# Mutating a minibinder against flagellin N-methylase

The target was flagellin N-methylase from Myxococcota, possibly a single domain of it.

Target sequence: MLNFIAALFGPRVKLPRDRVTRIPRRARKQVKEHVDTMQRIVDELSGLPGLADMSKTKRLPRGFYDRVEDLQTAFDRYVEAVRGELGLADAAVPGTPAGKGGCYAAPFGVSGPETLAIYREVRTWKDFPQIAQRLGELGEQQFKDIQAGHTGKDPEKIRMTSKAAGRGRQTFAERGQACPFLDEAKGRCRVWEQRPISCRMHHIVGDSALADPRHERHADVEVVNIRLPVRPQVSLSQIDKRMELGLSPFLYASVLQLLQLGEGELLQEVGEAPRRMQQDGRVVQKANRNVKHAKKNQKKNKQQKKKRK

Starting binder sequence: MSTKKNSKKLSLTIEKVGDGYVLTMKFYDSEKGKYVEEKTIIKEEELDFAKELQSQVKEENEIFNGDDD

Modelled complex:
Amino acid sequence: MLNFIAALFGPRVKLPRDRVTRIPRRARKQVKEHVDTMQRIVDELSGLPGLADMSKTKRLPRGFYDRVEDLQTAFDRYVEAVRGELGLADAAVPGTPAGKGGCYAAPFGVSGPETLAIYREVRTWKDFPQIAQRLGELGEQQFKDIQAGHTGKDPEKIRMTSKAAGRGRQTFAERGQACPFLDEAKGRCRVWEQRPISCRMHHIVGDSALADPRHERHADVEVVNIRLPVRPQVSLSQIDKRMELGLSPFLYASVLQLLQLGEGELLQEVGEAPRRMQQDGRVVQKANRNVKHAKKNQKKNKQQKKKRK
Amino acid sequence: MSTKKNSKKLSLTIEKVGDGYVLTMKFYDSEKGKYVEEKTIIKEEELDFAKELQSQVKEENEIFNGDDD
């Protein structure tokens, strides 16, 4: 639980000026409904039938991706309310042209549900092979940077609450490497709709060009983080544990782990896509995931076909 | 969703034990239908994070569980 929360909390050691922002007491009536909505959505996600079985069935419960989108939308509304109270309405955010520099400092934390939503989207891209290679390079470098301060060699023993992990996350950010999901020419995030909360919380104050670690004045950047409330974070941590995917809390490594597992079937909800595409001749193309599933399921379905119906 | 203050509070305490600290988190587990307790041994170098988290939990309890519902 603490490692999950620490990953979503953001960097503990930083070179740029940033600060943790709590909900202002004067604003609590205005934002309470947004917090209650986020908690309700996470509780609904936790309660989806078959969520605890997904590691065995290799299928997400119906409505899973809708609940993830609902949570991220509710978080954006919560952030909008808090930004208004803090005078941050003009702050730049990562994944926009003004906030492009933040995508060179890369968000650190991601939940399992958010990773699945991103992977589902990026798996359809023509340049996915290049994206996967870049994820591997960045994920390996980030792991090395975080491990450099730890006495253990095993990644499972890395404590995200440690100062060493905080320094490693900052060392990686300071390398100024573009997020693979950034369209550098346009300065726009290619997964804008699936952005993790850790990107959505990040607010660059003043001269947003300073957010780029390669800028000579980067040390003068000011960042304000509007975090997900702790109760929804605890609920998300329990959902991650129940899913039993063992994903990294770091965006690049977690997306790569889904590819390495060959878990193309984890992109589909119960009763989604393969039956609709087979049943509805208007949608005849299938993603690379269906090729992997067809090999595995073809053997299994031959055995079960005699007993169905 | 219920907003009754006393059934949904998150509690986070930090106790010094020997050369380290024990962080105790009590929270409502909606799947089990009860409060559960999770203890984590934390090192001195982790104390700043634990205190920041505890401060945020305290603020959220005052705002979201102490309201006029």
């Amino acid at each position: 639980m603490l490692n999950f929360i620490a990953a979503l909390f953001g960097p503990r050691v930083k070179l740029p000026r940033d600060r943790v922002t709590r909900i202002p007491r004067r604003a609590r009536k205005q934002v309470k409904e947004h917090v209650d909505t986020m908690q309700r959505i996470v509780d609904e996600l936790s309660g989806l039938p078959g969520l605890a079985d997904m590691s065995k069935t290799k299928r997400l419960p119906r409505g899973f991706y809708d609940r993830v989108e609902d949570l991220q939308t509710a978080f954006d509304r919560y952030v909008e309310a808090v930004r208004g109270e803090l005078g941050l309405a003009d702050a730049a955010v990562p994944g926009t042209p003004a906030g492009k520099g933040g995508c060179y400092a890369a968000p650190f934390g991601v939940s399992g549900p958010e990773t699945l939503a991103i992977y589902r989207e990026v798996r359809t891209w023509k340049d996915f092979p290049q994206i996967a290679q870049r994820l591997g390079e960045l994920g390996e470098q980030q792991f090395k940077d975080i491990q450099a301060g730890h006495t253990g060699k095993d990644p499972e023993k890395i404590r995200m609450t440690s100062k060493a992990a905080g320094r490693g996350r900052q060392t990686f950010a300071e390398r100024g490497q573009a997020c693979p999901f950034l369209d550098e020419a346009k300065g726009r995030c290619r997964v804008w709709e699936q952005r993790p909360i850790s990107c959505r919380m990040h607010h660059i104050v003043g001269d947003s060009a300073l957010a780029d670690p390669r800028h000579e004045r980067h040390a003068d950047v000011e960042v304000v983080n509007i975090r997900l409330p702790v109760r929804p974070q605890v609920s998300l941590s329990q959902i991650d544990k129940r899913m039993e995917l063992g994903l990294s809390p770091f965006l690049y490594a977690s997306v790569l782990q889904l590819l390495q597992l060959g878990e193309g079937e984890l992109l589909q909800e119960v009763g989604e896509a393969p039956r609709r595409m087979q049943q509805d001749g208007r949608v005849v193309q299938k993603a690379n995931r269906n090729v992997k599933h067809a090999k595995k399921n073809q053997k299994k379905n031959k055995q079960q076909k005699k007993k169905r119906k | 969703m219920s907003t009754k203050k006393n059934s949904k509070k998150l509690s986070l305490t930090i106790e010094k034990v020997g050369d380290g600290y024990v962080l105790t988190m009590k929270f409502y587990d909606s799947e089990k239908g009860k409060y559960v307790e999770e203890k984590t041994i934390i090192k001195e170098e982790e104390l700043d994070f634990a205190k920041e988290l505890q401060s945020q939990v305290k603020e959220e309890n005052e705002i979201f569980n102490g309201d006029d519902d």

All structures and all changes in binding described here were predicted by computation, and none was checked by experiment.

## 1. E60M

The first candidate, E60M in the binder's helix, was predicted to bind much more weakly than the starting design, which remained the reference. Glu60 had rested against target Pro229 and Val230 and hydrogen-bonded to the Val230 backbone. Methionine kept both neighbours and reached target Val35 and Arg231, but the hydrogen bond disappeared and the binder shifted. Extra packing apparently could not replace that polar anchor.

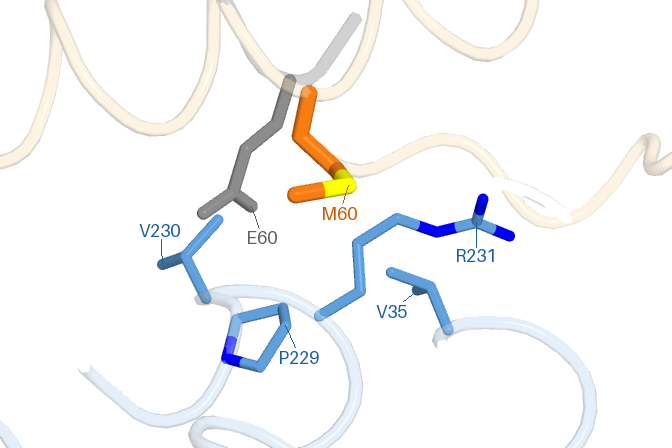
E60M beside target Val35, Pro229, Val230 and Arg231, with the old side chain in gray, the new one in orange and target residues in blue. In every panel, a dashed line is a polar contact in that particular model; the discussion ignores those that don't recur across predictions.

## 2. K8Y

Computed binding went down with the loop mutation K8Y, and it was dropped. Lys8 had been linked to target Arg231 by a backbone hydrogen bond, whereas tyrosine lay against target Lys32 and Val35. The binder also moved, gaining contacts elsewhere but parting its Leu23 and Met25 from target Leu2 and Met1. The cost may therefore have extended beyond the loop.

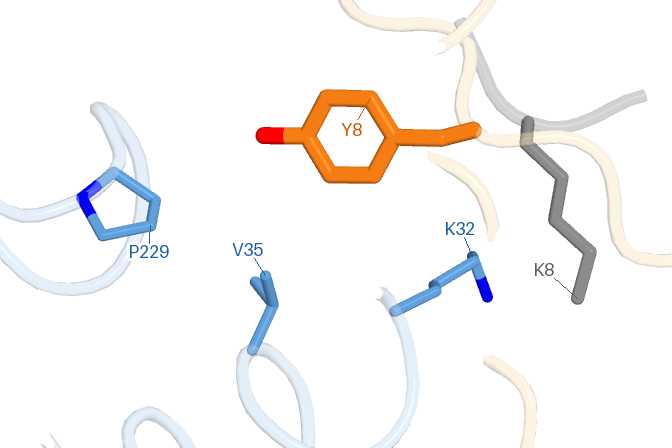
K8Y near target Lys32, Val35 and Pro229, with the old binder superposed on the new pose.

## 3. E46Q

E46Q, early in the helix, was expected to reduce affinity sharply and was not kept. Glu46 had formed a salt bridge with target Arg159 and both touched and hydrogen-bonded to target Thr161. Glutamine has nearly the same shape without the charge, which suggests that the carboxylate mattered. The candidate could not be placed reliably on the target, so its own contacts were unknown.

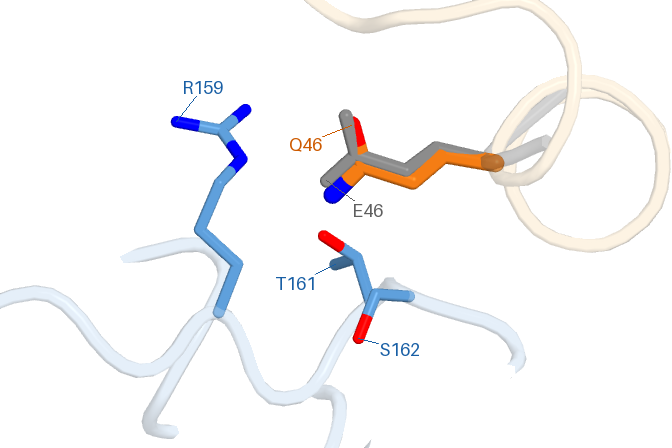
E46Q overlaid on the reference pose, with target Arg159, Thr161 and Ser162.

## 4. F64H

Predicted binding was essentially unchanged by F64H, at the far end of the helix, and the reference kept Phe64. The phenyl ring had leaned on target Lys32 and Val35, while histidine met target Arg231 instead. One ring contact seems to have been traded for another of similar worth.

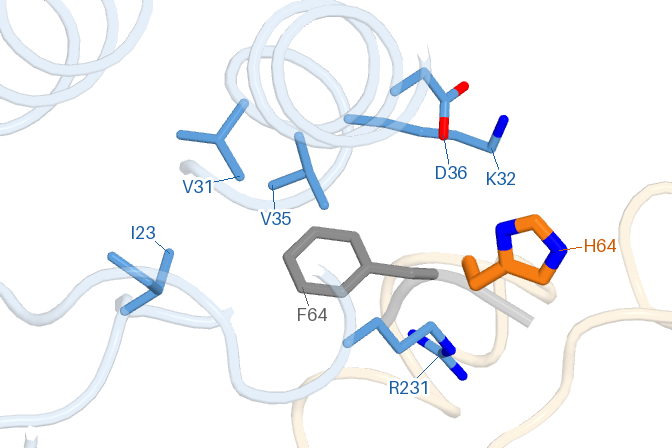
F64H among target residues including Val31, Lys32, Val35 and Arg231.

## 5. E60K

Reversing a helix charge with E60K greatly reduced predicted binding, so Glu60 stayed. No dependable model of the complex emerged. Lysine's side chain, however, cannot accept a hydrogen bond from a backbone amide, as glutamate presumably did at target Val230. Together with the methionine result, this pointed to a need for a good acceptor here.

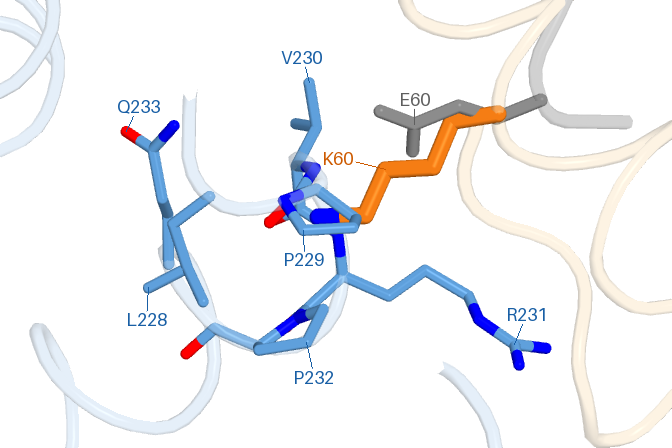
E60K superposed on the reference pose, beside the target stretch from Leu228 to Gln233.

## 6. F27Q

The candidate carrying F27Q, in the second strand, was predicted to bind more weakly and was set aside. Phe27 had nestled against target Met1, Val234 and Gln238. Glutamine offered only a hydrogen bond to Gln238, and as the binder shifted, its Leu23 and Glu31 left target Leu2 and Arg242. The polar bond was probably poor compensation for the ring's broad nonpolar face.

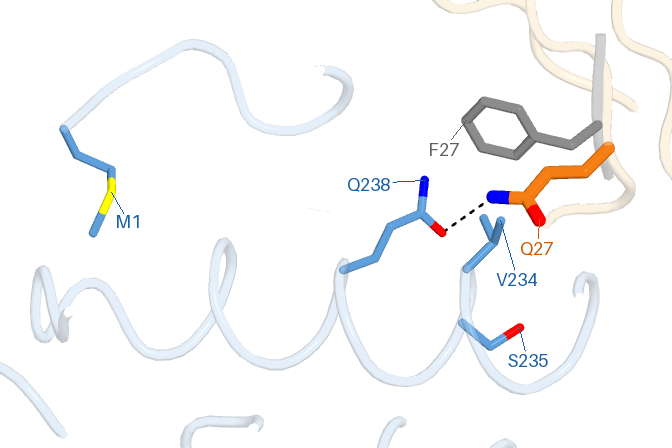
F27Q with target Met1, Val234, Ser235 and Gln238.

## 7. L53R

With L53R, midway along the helix, computed binding went down and the reference stood. Leu53 had occupied a hydrophobic patch formed by target Ile5 and Val230. Arginine instead hydrogen-bonded to the backbone of target Leu8 and brought its positive charge near target Arg227, in an altered pose. Lost hydrophobic contact was a likely cause, perhaps compounded by repulsion.

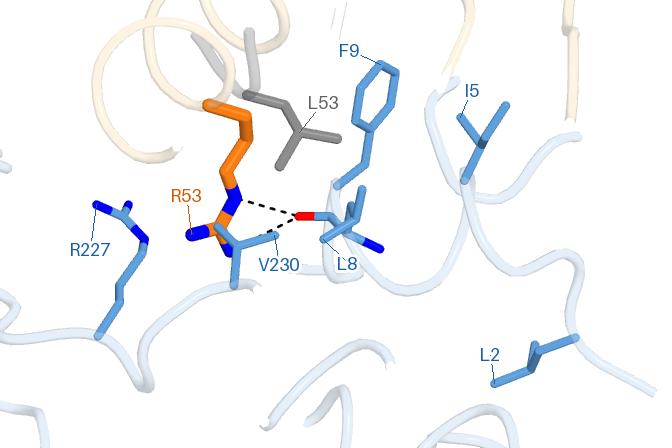
L53R surrounded by target Leu2, Ile5, Leu8, Phe9, Arg227 and Val230.

## 8. I63M

I63M, late in the helix, was predicted to bind more tightly and became the new reference. Isoleucine had touched target Ile23 and Arg28; methionine retained both and extended to target Thr21 and Arg22. Its longer, unbranched chain plausibly followed this target loop more closely. A salt bridge also appeared between binder Asp48 and target Lys163 and may have contributed.

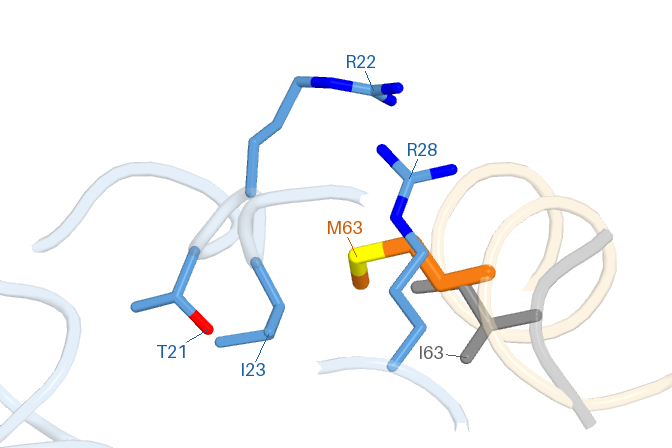
I63M against target Thr21, Arg22, Ile23 and Arg28.

## 9. F27Q with Met63 in place

On the I63M reference, F27Q caused a large fall in computed binding and was discarded. Here Phe27 had contacted target Met1, Arg231, Val234 and Gln238, whereas glutamine only grazed the target helix from Arg231 to Gln238. A new salt bridge from binder Glu38 to target Lys241 apparently did not make up for the missing ring.

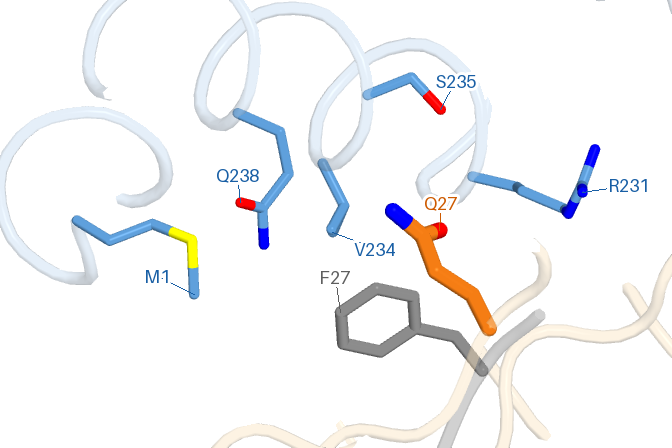
F27Q beside target Met1, Arg231, Val234, Ser235 and Gln238.

## 10. M25L

The second-strand mutation M25L was expected to enhance affinity, and it joined I63M in the reference. Met25 had lain against target Met1 and Val234, but leucine settled on target Arg231 as the binder repositioned. Binder Glu38 gained a salt bridge to that arginine, and binder Glu46 reached target Met1 and hydrogen-bonded to the backbone of target Leu2.

In exchange, binder Phe27 left target Met1 and Val234, and binder Leu10 left target Val230. The benefit probably came from the whole rearrangement rather than from leucine's own contact alone.

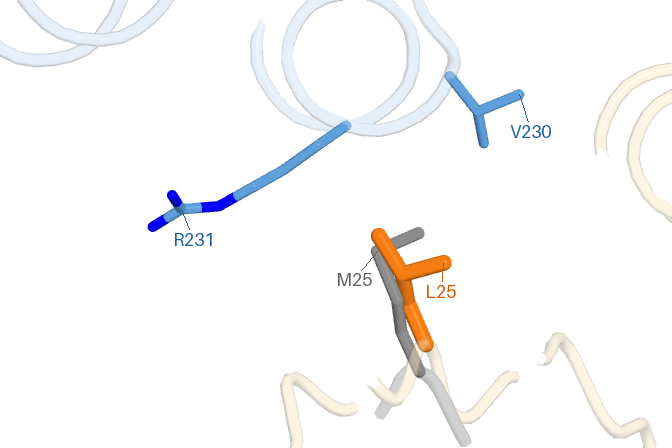
M25L near target Val230 and Arg231, with the old binder superposed on the new pose.

## 11. M63Q

Predicted binding was reduced by M63Q in the helix, so methionine was retained. In the current reference, Met63 held target Ile23 through both side-chain packing and a hydrogen bond between backbones. Glutamine preserved only the hydrogen bond, suggesting that a flexible chain also had to be nonpolar to suit this site. Farther off, binder Glu46 lost target Met1 and Leu2, and binder Glu62 no longer lay against target Arg22.

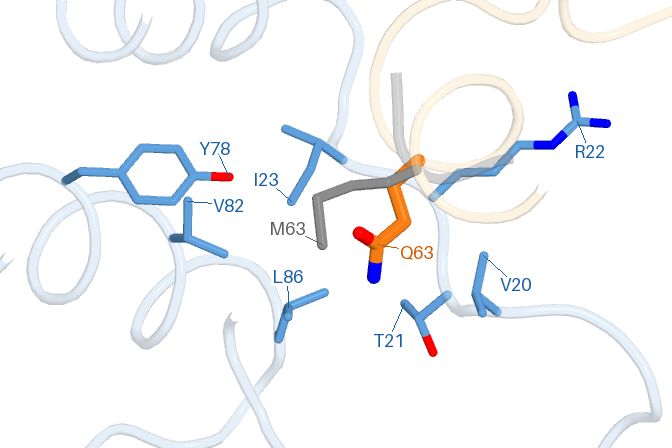
M63Q with target Val20 to Ile23, Tyr78, Val82 and Leu86.

## 12. S30A

S30A, in a binder loop, left computed binding about where it was and was not adopted. Neither serine nor alanine made lasting contact with the target, so the hydroxyl presumably contributed little.

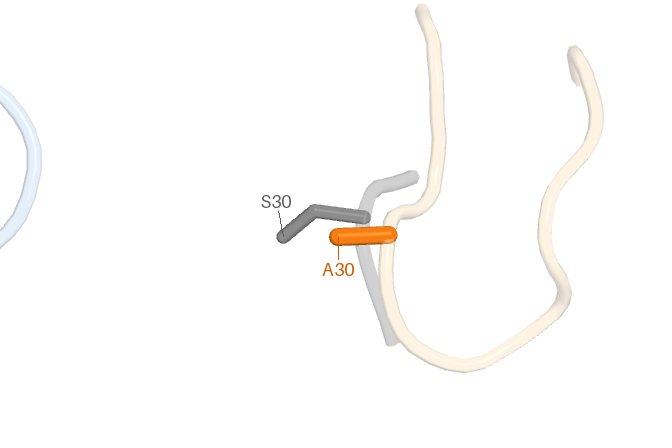
S30A, with no target residue near enough to be drawn.

## 13. T24I

The second-strand candidate T24I was predicted to bind more weakly and went no further. Neither side chain engaged the target consistently, so direct contacts did not explain the result. The pose changed, however: binder Leu25, Phe27 and Glu38 all lost their hold on target Arg231. That indirect loss may have outweighed the gains, which included a restored backbone hydrogen bond between binder Lys8 and the same arginine.

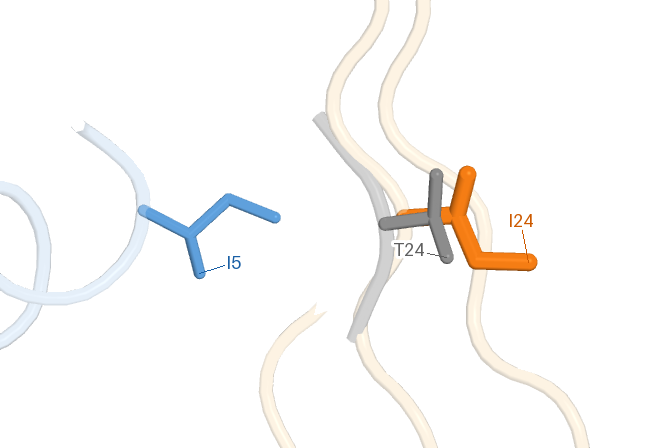
T24I and target Ile5, with the old binder superposed on the new pose.

## 14. F27Q with Leu25 and Met63 in place

Added to the double mutant, F27Q reduced predicted binding, and Phe27 was kept. The ring now rested on target Arg231, which glutamine merely brushed, and binder Glu46 lost its hydrogen bond to the target Leu2 backbone. Although its partners varied between references, phenylalanine seemed each time to supply packing that glutamine could not.

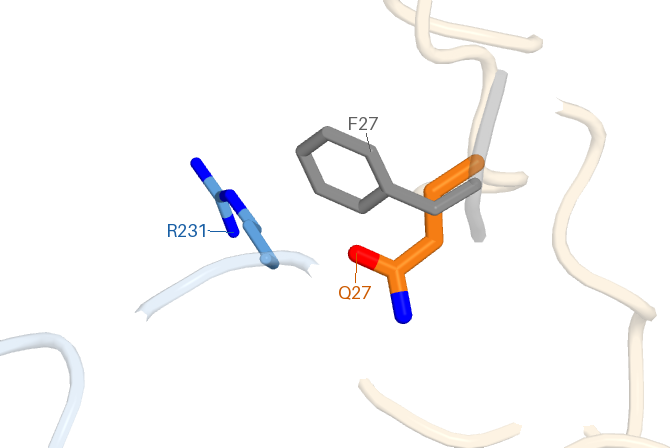
F27Q next to target Arg231.

## 15. K34E

The charge reversal K34E, in the third strand, made no appreciable difference to predicted binding, and the reference stayed as it was. Neither lysine nor glutamate had a stable partner on the target, which probably explains the tolerance.

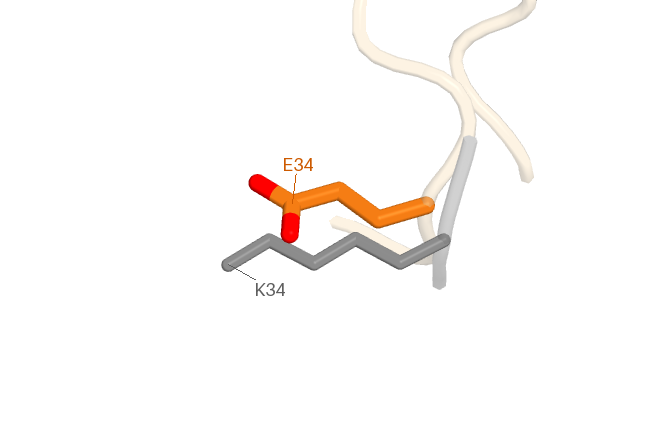
K34E, with no target residue within drawing distance.

## 16. Q56R

Computed binding held roughly level with the helix mutation Q56R, which was not carried forward. Gln56 had touched target Phe9 and Arg227 and hydrogen-bonded to target Gln233. Arginine kept only Arg227, despite their like charges. Meanwhile, binder Glu46 exchanged target Met1 and Leu2 for a salt bridge with target Lys241, and binder Asp68 lost its bridge to target Arg25. The new pairing may have offset these losses, but the contacts did not fully explain the result.

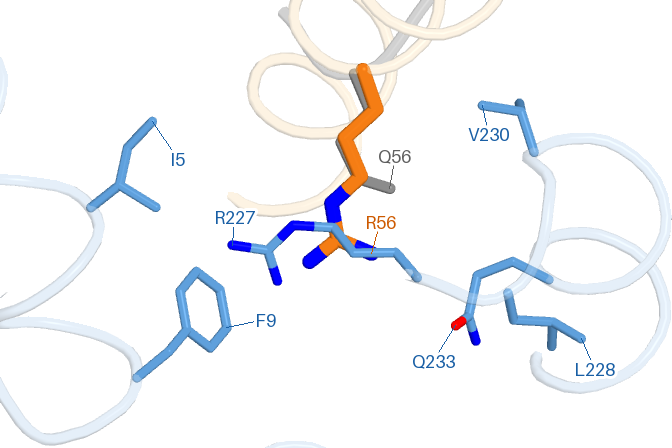
Q56R among target residues including Phe9, Arg227, Val230 and Gln233.

## What the predictions favor for this target

The best design carried M25L and I63M. It was predicted to bind more tightly than the starting design, and its interface was modelled with confidence.

Final binder sequence: MSTKKNSKKLSLTIEKVGDGYVLTLKFYDSEKGKYVEEKTIIKEEELDFAKELQSQVKEENEMFNGDDD

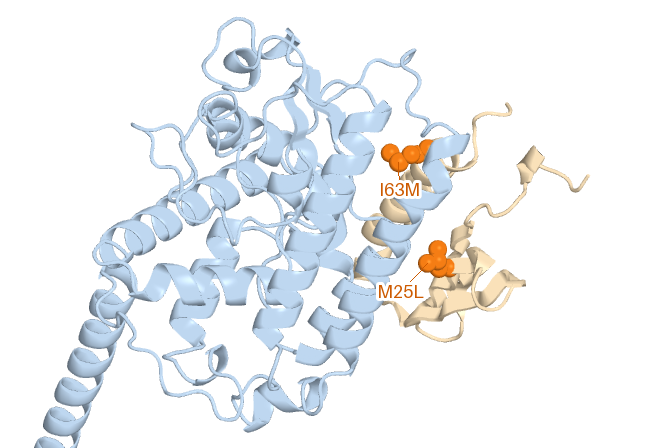
The final complex, with the target in pale blue, the binder in pale orange and the M25L and I63M side chains as orange spheres.

Along the binder's helix, the predictions favored two glutamates: Glu60, hydrogen-bonded to the target Val230 backbone, and Glu46, although its partners varied and it was mutated only in the starting design. They also favored hydrophobic Leu53 against target Ile5 and Val230, and a flexible, nonpolar methionine at position 63 beside target Ile23. Binder Phe49 and Val57 added nonpolar contacts but were never varied.

On the binder's strands, the preferred arrangement gathered around target Arg231, with aliphatic Leu25 and aromatic Phe27 providing packing and Glu38 a salt bridge. The substitutions tried at binder positions 30, 34, 56 and 64 were tolerated without predicted gain.

The predictions argued most strongly against replacing Glu46 or Glu60, and consistently against glutamine at position 27. They also disfavored Arg53, Gln63, Tyr8 and Ile24 in the binder, the last a warning that even a residue with no lasting target contact can disturb the modelled interface.